Fitting a nanobody to a Fic-like domain protein

The surface this nanobody covers is made of short helical stretches and neighboring loops, with small and aliphatic side chains bordered by charged ones. It belongs to the target, a Fic-like C-terminal domain-containing protein from Methanocalculus chunghsingensis. All structures and outcomes here are computed, and none has been tested experimentally.

Target sequence: MGKKGEGGGETDRHRASTMQVPCKYHASTPQVVTILQAALHENRSRGELQEAAQLKNRDNFRKNYLKPLVEDGLLEPMIPDKPRSPKQRYRTTAAGRALIKAAGEEER

Starting nanobody: EVQLVESGGGLVQAGGSLRLFCAASGFIPANPLSAWLRQAPGKRREWVALITASDTIYYADSVKDRFTISRDNAKNTVSLQMNSLKPEDTAIYFCARRYSEDQFLWGQGTQVTVSS

In silico complex, binder last:
């Protein structure tokens, strides 16, 4: 007969060793710089940014470039309350501009 | 006030490895975007590796699969593991870390020289 003691919580019994995709090695610094430069002086659509980066795969572009750049405050959406709007456009923020300038990649 | 200091540079033969470290002399806001850049003689600075606050990582095409950027938020450091080094990797390597919305901090750089 087992007796139940107090404090018998199962706090970490099944820890999913969640496979995390090795960090986004499909993304590259030239594309980041190009995207930020393309939206530096003009609002750009997702398609324009993807084309500027020469990326054919839409999911790759969204997951590895657009989403992180917006989440990290380097790009900002012009219609923030409608993230999926077909009219959505993006502009490089002051932080994105500072990133470009830090590498000596200034605009003309 | 706050300064970044790079270390781990030096002379190494082609095919060798080096690990660069970047430490801050004071407080930096949590989980900042961090990067390594390099400048070879007579060339423009280029972004070598970038790790964002959301842990997204980007590399220059020329260093993919050879270099690995890592960030240790507990130690407030960022590092760059450089494997399979080539003479073309010879440059001054700079650490950059975001300090505020529109400001980055820079280190003074560490020389990496890869001899053939």
């Amino acid at each position: 007969m087992g007796k139940k003691g107090e404090g018998g919580g199962e706090t970490d019994r099944h820890r999913a060793s969640t496979m995390q995709v090795p960090c986004k090695y499909h993304a590259s610094t030239p594309q980041v710089v190009t995207i930020l430069q393309a939206a530096l002086h003009e609002n750009r659509s997702r398609g324009e940014l993807q084309e500027a980066a020469q990326l054919k795969n839409r999911d790759n572009f969204r997951k590895n470039y657009l989403k992180p750049l917006v989440e990290d405050g380097l790009l900002e959406p012009m219609i923030p309350d409608k993230p999926r709007s077909p009219k959505q456009r993006y502009r490089t923020t002051a932080a994105g501009r500072a990133l470009i300038k830090a590498a000596g990649e200034e605009e003309r | 006030e706050v300064q970044l200091v790079e270390s781990g540079g030096g002379l190494v033969q082609a095919g060798g490895s080096l690990r660069l470290f970047c430490a801050a002399s004071g407080f930096i806001p949590a989980n900042p975007l961090s990067a390594w850049l390099r400048q070879a003689p007579g060339k423009r600075r280029e972004w070598v590796a970038l790790i964002t606050a959301s842990d997204t990582i980007y590399y220059a095409d020329s260093v993919k699969d050879r270099f690995t950027i890592s960030r240790d938020n507990a130690k407030n450091t960022v590092s760059l593991q450089m494997n399979s080094l080539k003479p073309e990797d010879t440059a001054i390597y700079f650490c950059a870390r975001r300090y505020s919305e529109d400001q980055f901090l820079w280190g003074q750089g560490t020389q990496v020289t890869v001899s053939s």

Numbering runs sequentially along each chain and follows no antibody scheme. Every replacement is in the binder, and each variant is made from and compared with the baseline, the best design so far. The starting design is the first baseline.

What does A53K/I57V/Y58A do in CDR2?

Prediction: Computed binding goes down sharply. In the baseline, the A53 backbone hydrogen-bonds to target D72, and I57 touches target C23. Y58 rests against target A27, S28, T29, V32 and Y65 and hydrogen-bonds to the target's N64 backbone. The variant cannot be placed reliably. Losing the ring is a plausible cause, though the replacements are not tested separately.

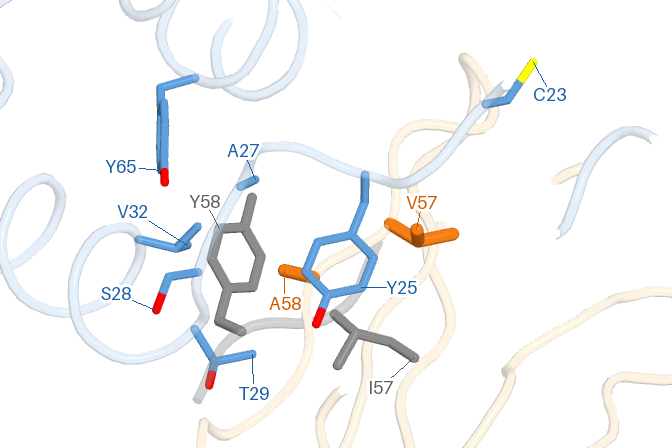
Y58A and I57V near target C23, A27, T29, V32 and Y65, with old side chains gray, new ones orange and target residues blue. The close-ups each come from a single predicted structure, whose polar contacts are dashed; the text follows the consensus of the predictions, so the two can differ.

How does F104P in CDR3 fare?

Prediction: It is expected to be a much weaker binder. F104 lies against target A98 and L99, and with proline no dependable pose emerges. Proline probably cannot cover this hydrophobic patch, and it may also distort the loop.

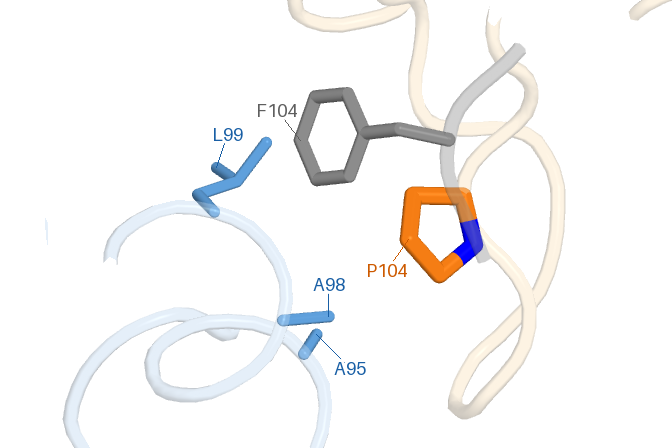
F104P beside target A95, A98 and L99.

What follows from L33P/L50F/D102G, with replacements in each CDR?

Prediction: This variant underperforms badly in silico. L33 grazes target L74 and L99, L50 grazes target T29, V32 and L99, and D102 contacts target A94. The variant's placement is uncertain, so crowding by phenylalanine and backbone changes from proline or glycine are only possible explanations.

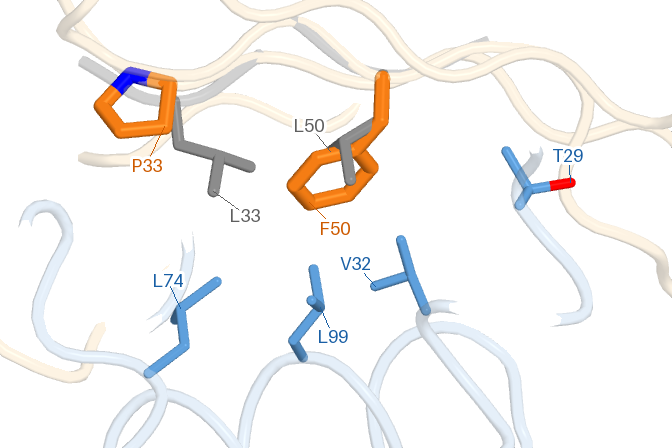
L50F and L33P laid onto the baseline pose, near target T29, V32, L74 and L99.

What happens with Y58H/Y59L/E101Y?

Prediction: The combination is computed to be highly unfavorable. Y59 pairs its backbone with that of target T29, while E101 only brushes target A94 and A95. No reliable complex is modelled afterward. Histidine, smaller and more polar than tyrosine, may suit the partly hydrophobic site at 58 poorly, but its share is unknown.

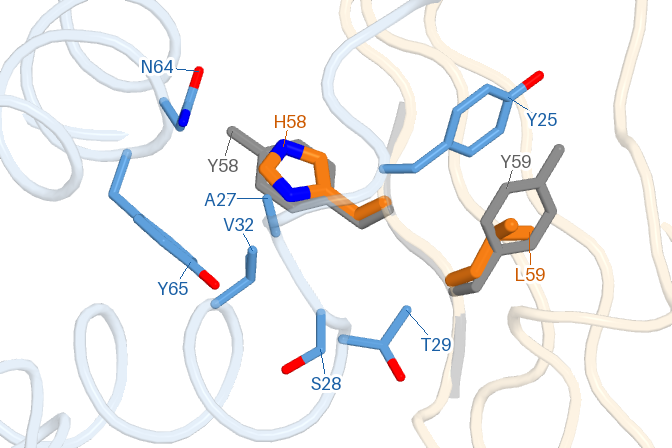
Y58H and Y59L laid onto the baseline pose, near target A27, T29, V32 and N64.

How does CDR2 take L50Y/I57W/Y59I?

Prediction: The variant is predicted to bind far more weakly. Large rings replace aliphatic side chains near target V32 and L99 (position 50) and target C23 (position 57), while 59 loses its ring. Crowding is conceivable, but the pose is too uncertain to show it.

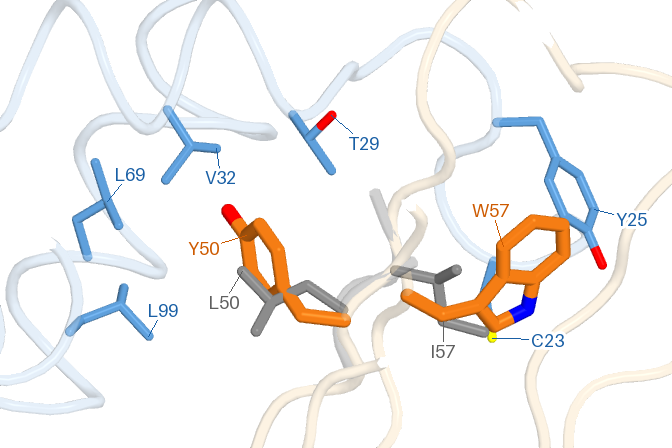
I57W and L50Y laid onto the baseline pose, near target C23, T29, V32 and L99.

What is the effect of L33N/I57P/E101Y?

Prediction: Computed binding falls steeply, and no trustworthy pose remains. The original contacts are modest, with I57 on target C23 and the others only skimming the surface, so they explain little. Proline might disturb the CDR2 strand, and asparagine may fit poorly near target L74 and L99.

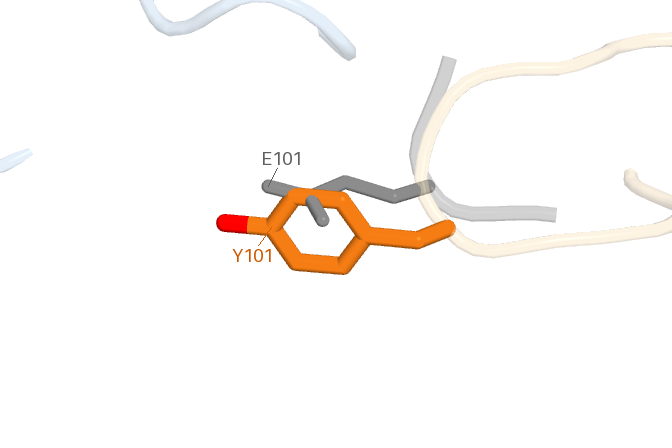
E101Y laid onto the baseline pose, with no target residue close enough to be drawn.

What does S54N/T56R/Y59F bring to CDR2?

Prediction: It is expected to be a weaker binder. S54 hydrogen-bonds to target D72 through both backbone and side chain, whereas N54 loses the backbone bond. R56 keeps the contact with target P68, gives up target K24 and forms a salt bridge with target E71. F59 adds backbone pairing with target A27, and framework W47 reaches target V33. The looser hold on D72 may outweigh these gains.

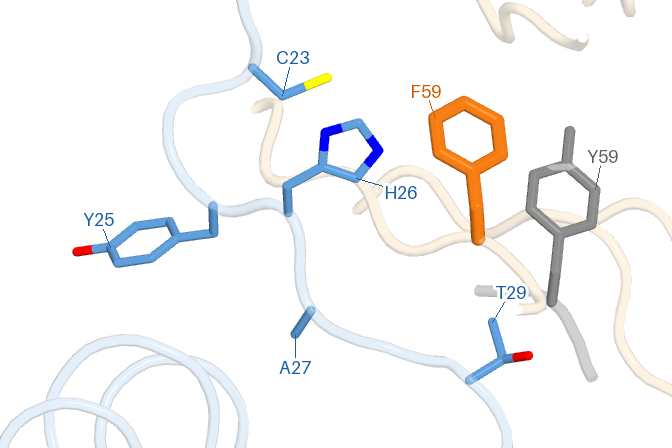
Y59F near target Y25, H26, A27 and T29.

What about R98P alone, in CDR3?

Prediction: The variant underperforms in silico. R98 hydrogen-bonds to the backbone of target D72, while P98 makes no lasting contact. Binder D102 also leaves target A94, suggesting that proline reshapes the loop, so the missing arginine need not be the cause.

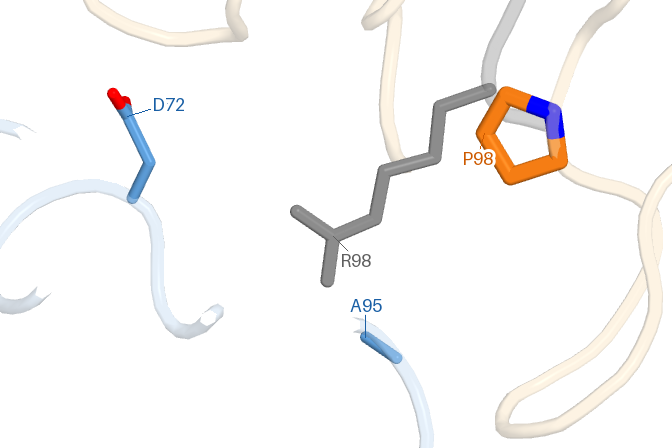
R98P near target D72 and A95.

How does L50P/Y58F/E101M/D102G compare?

Prediction: Computed binding drops a long way, and the binder has no well-defined placement. Phenylalanine keeps the ring at 58 but lacks the hydroxyl that can bond to the target's N64 backbone. Proline in the strand at 50 and glycine at 102, beside target A94, could be more disruptive, though nothing here separates them.

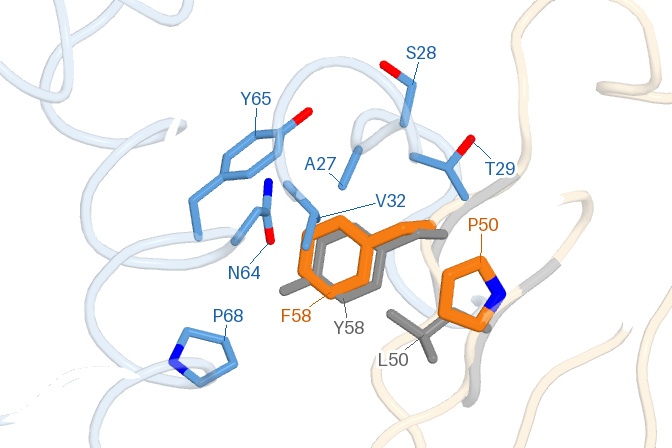
Y58F and L50P laid onto the baseline pose, near target T29, V32, N64 and Y65.

What does Y58W do by itself?

Prediction: Computed binding is essentially unchanged, and the baseline stays. Tryptophan keeps target A27, V32 and the hydrogen bond to the N64 backbone, trading target S28, T29 and Y65 for L69 and L74. Binder R45, L50 and Y59 also gain contacts, without net benefit. The site appears to accommodate a larger ring.

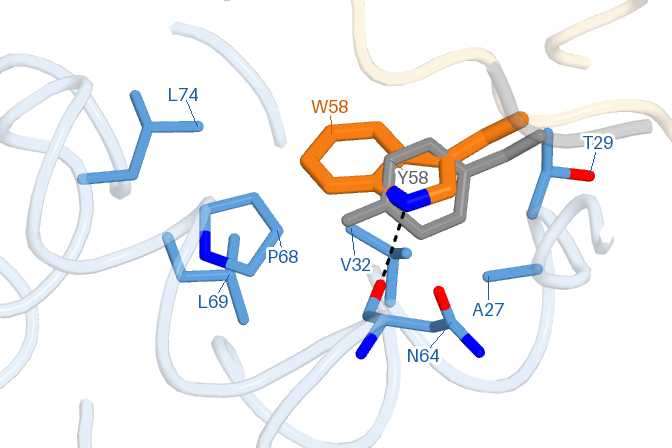
Y58W among target A27, V32, N64, L69 and L74.

Where does Y58I/Y59T/D102S leave the design?

Prediction: These replacements are computed to be very unfavorable, with no credible pose. Branched side chains replace the tyrosines beside target T29, and serine replaces the aspartate on target A94. Isoleucine is hydrophobic but may not fill the space a flat ring occupies; its effect is not isolated.

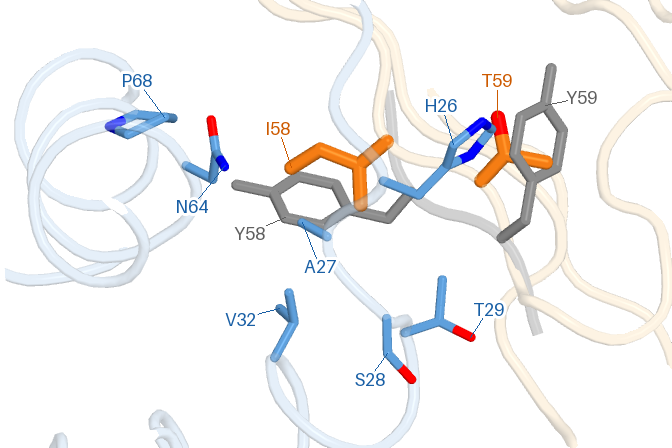
Y58I and Y59T near target A27, S28, T29, V32 and N64.

What comes of T52Q/D55N/Y58N/Y59M in CDR2?

Prediction: A much weaker binder is expected. T52 touches and hydrogen-bonds to target D72, while D55 only grazes target C23. The variant's contacts cannot be read reliably. Glutamine may be too long for the bond to D72, and asparagine at 58 offers target V32 little hydrophobic surface.

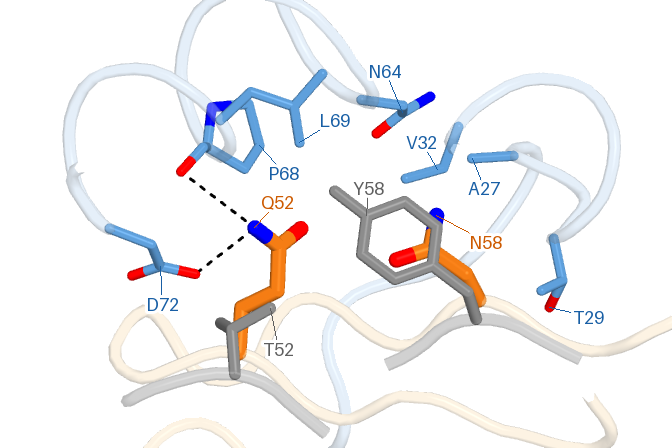
Y58N and T52Q near target A27, V32, N64 and D72.

What happens with A53P alone?

Prediction: The variant outperforms in silico and becomes the baseline. Proline has no backbone NH, so alanine's hydrogen bond to target D72 gives way to close contact with the same residue. The ring may hold this CDR2 turn in a shape that presents T52 and S54 to D72.

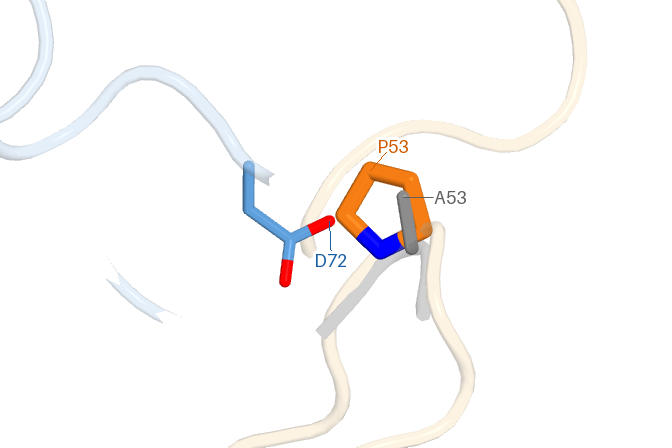
A53P beside target D72.

With P53 in place, how does T56Y/Y58F/R98L fare?

Prediction: It is predicted to bind more tightly, and the whole set is carried forward. The pose shifts. T56 touches only target P68, whereas Y56 lies against target P68 and E71 and hydrogen-bonds to target K67 and E71. F58 retains target A27, V32 and Y65 but loses S28, T29 and the N64 bond. R98 makes only glancing contact in this baseline, as does L98 afterward. Y56 is a plausible contributor, but the gain belongs to the group. It also shows that F58, part of an earlier loss, is acceptable in this setting.

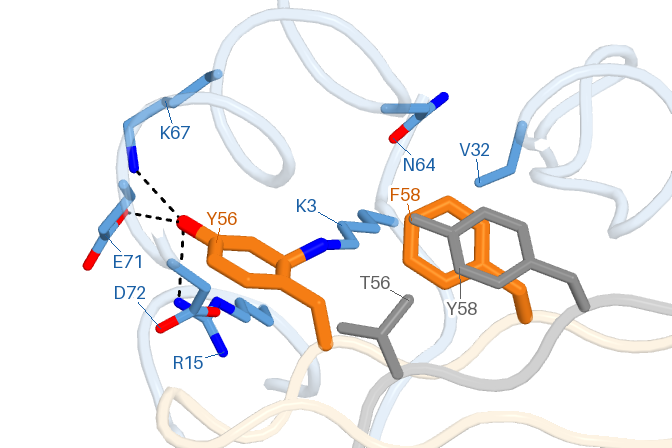
Y58F and T56Y near target V32, N64, K67, E71 and D72.

What does L50Q/S54L/Y56M/D102A do to this baseline?

Prediction: Computed binding declines severely, no dependable pose is found, and the baseline stays. Glutamine puts a polar group against target L99. Leucine and methionine cannot reproduce the side-chain hydrogen bonds from S54 to target D72 and from Y56 to target K67 and E71. Alanine shortens the side chain on target A94. Any of these could contribute.

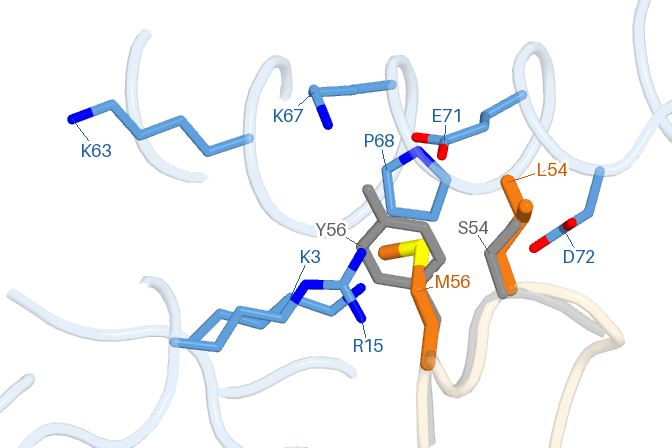
Y56M and S54L laid onto the baseline pose, near target K67, P68, E71 and D72.

What is the result of L50I/I57L/Y99N/E101Q?

Prediction: It is expected to be a stronger binder and becomes the baseline, again with a shifted pose. I50 keeps leucine's contact with target L99. Where I57 merely brushes the target, L57 rests on target H26 and pairs its backbone with target A27. Binder position 99 has no persistent contact before or after, and Q101 loses the backbone bond from E101 to target A95. Elsewhere, F58 exchanges target Y65 for L69, Y59 gains target H26, and L98 settles on target A95. Closer pairing along the target loop may explain the gain, though no replacement is isolated.

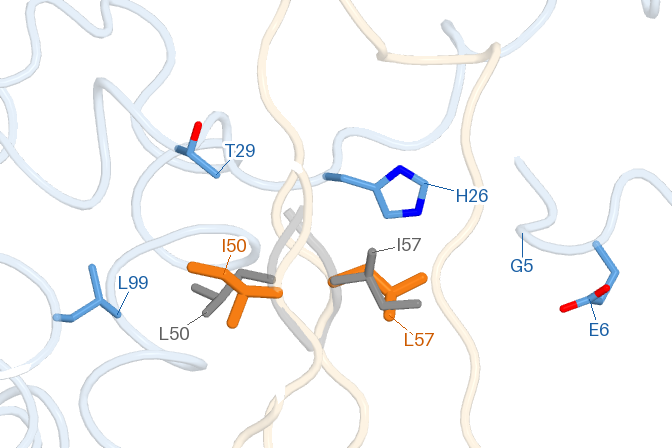
I57L and L50I near target H26, T29 and L99.

This last baseline is the best design overall. It carries L50I/A53P/T56Y/I57L/Y58F/R98L/Y99N/E101Q, has a confidently modelled interface, and is predicted to bind far more tightly than the start.

Final nanobody: EVQLVESGGGLVQAGGSLRLFCAASGFIPANPLSAWLRQAPGKRREWVAIITPSDYLFYADSVKDRFTISRDNAKNTVSLQMNSLKPEDTAIYFCARLNSQDQFLWGQGTQVTVSS

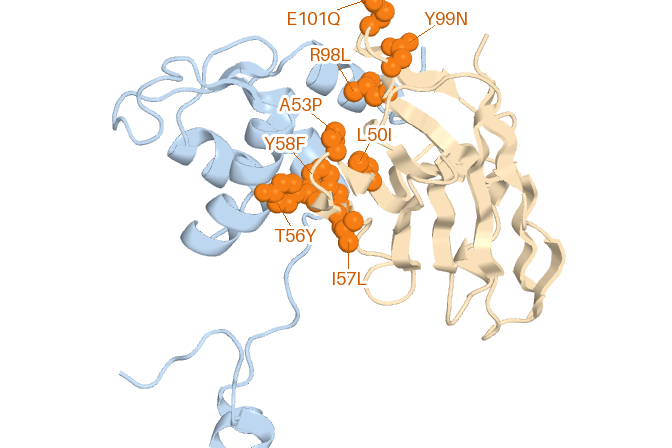
The final complex, with the target pale blue, the binder pale orange and the side chains that differ from the start as orange spheres.

For this target, the predictions favor a CDR2 that combines hydrogen bonding with hydrophobic cover. At target D72, they favor small hydroxyl side chains at binder 52 and 54, with proline between them. Tyrosine at 56 suits target P68 and E71. Position 58 suits phenylalanine, tyrosine or tryptophan against target A27 and V32, while L57 and Y59 pair their backbones with the target's A27 to T29 stretch.

Over target A98, L99 and A102, the predictions favor hydrophobic side chains: F104, leucine or isoleucine at 50, and framework L37, W47 and W106, although those framework positions are never varied. They disfavor proline at 98 or 104. More tentatively, since the evidence comes from combined replacements, they advise against shrinking the ring at 58, putting aromatic, polar or proline residues at 50, and replacing T52, S54 or D102.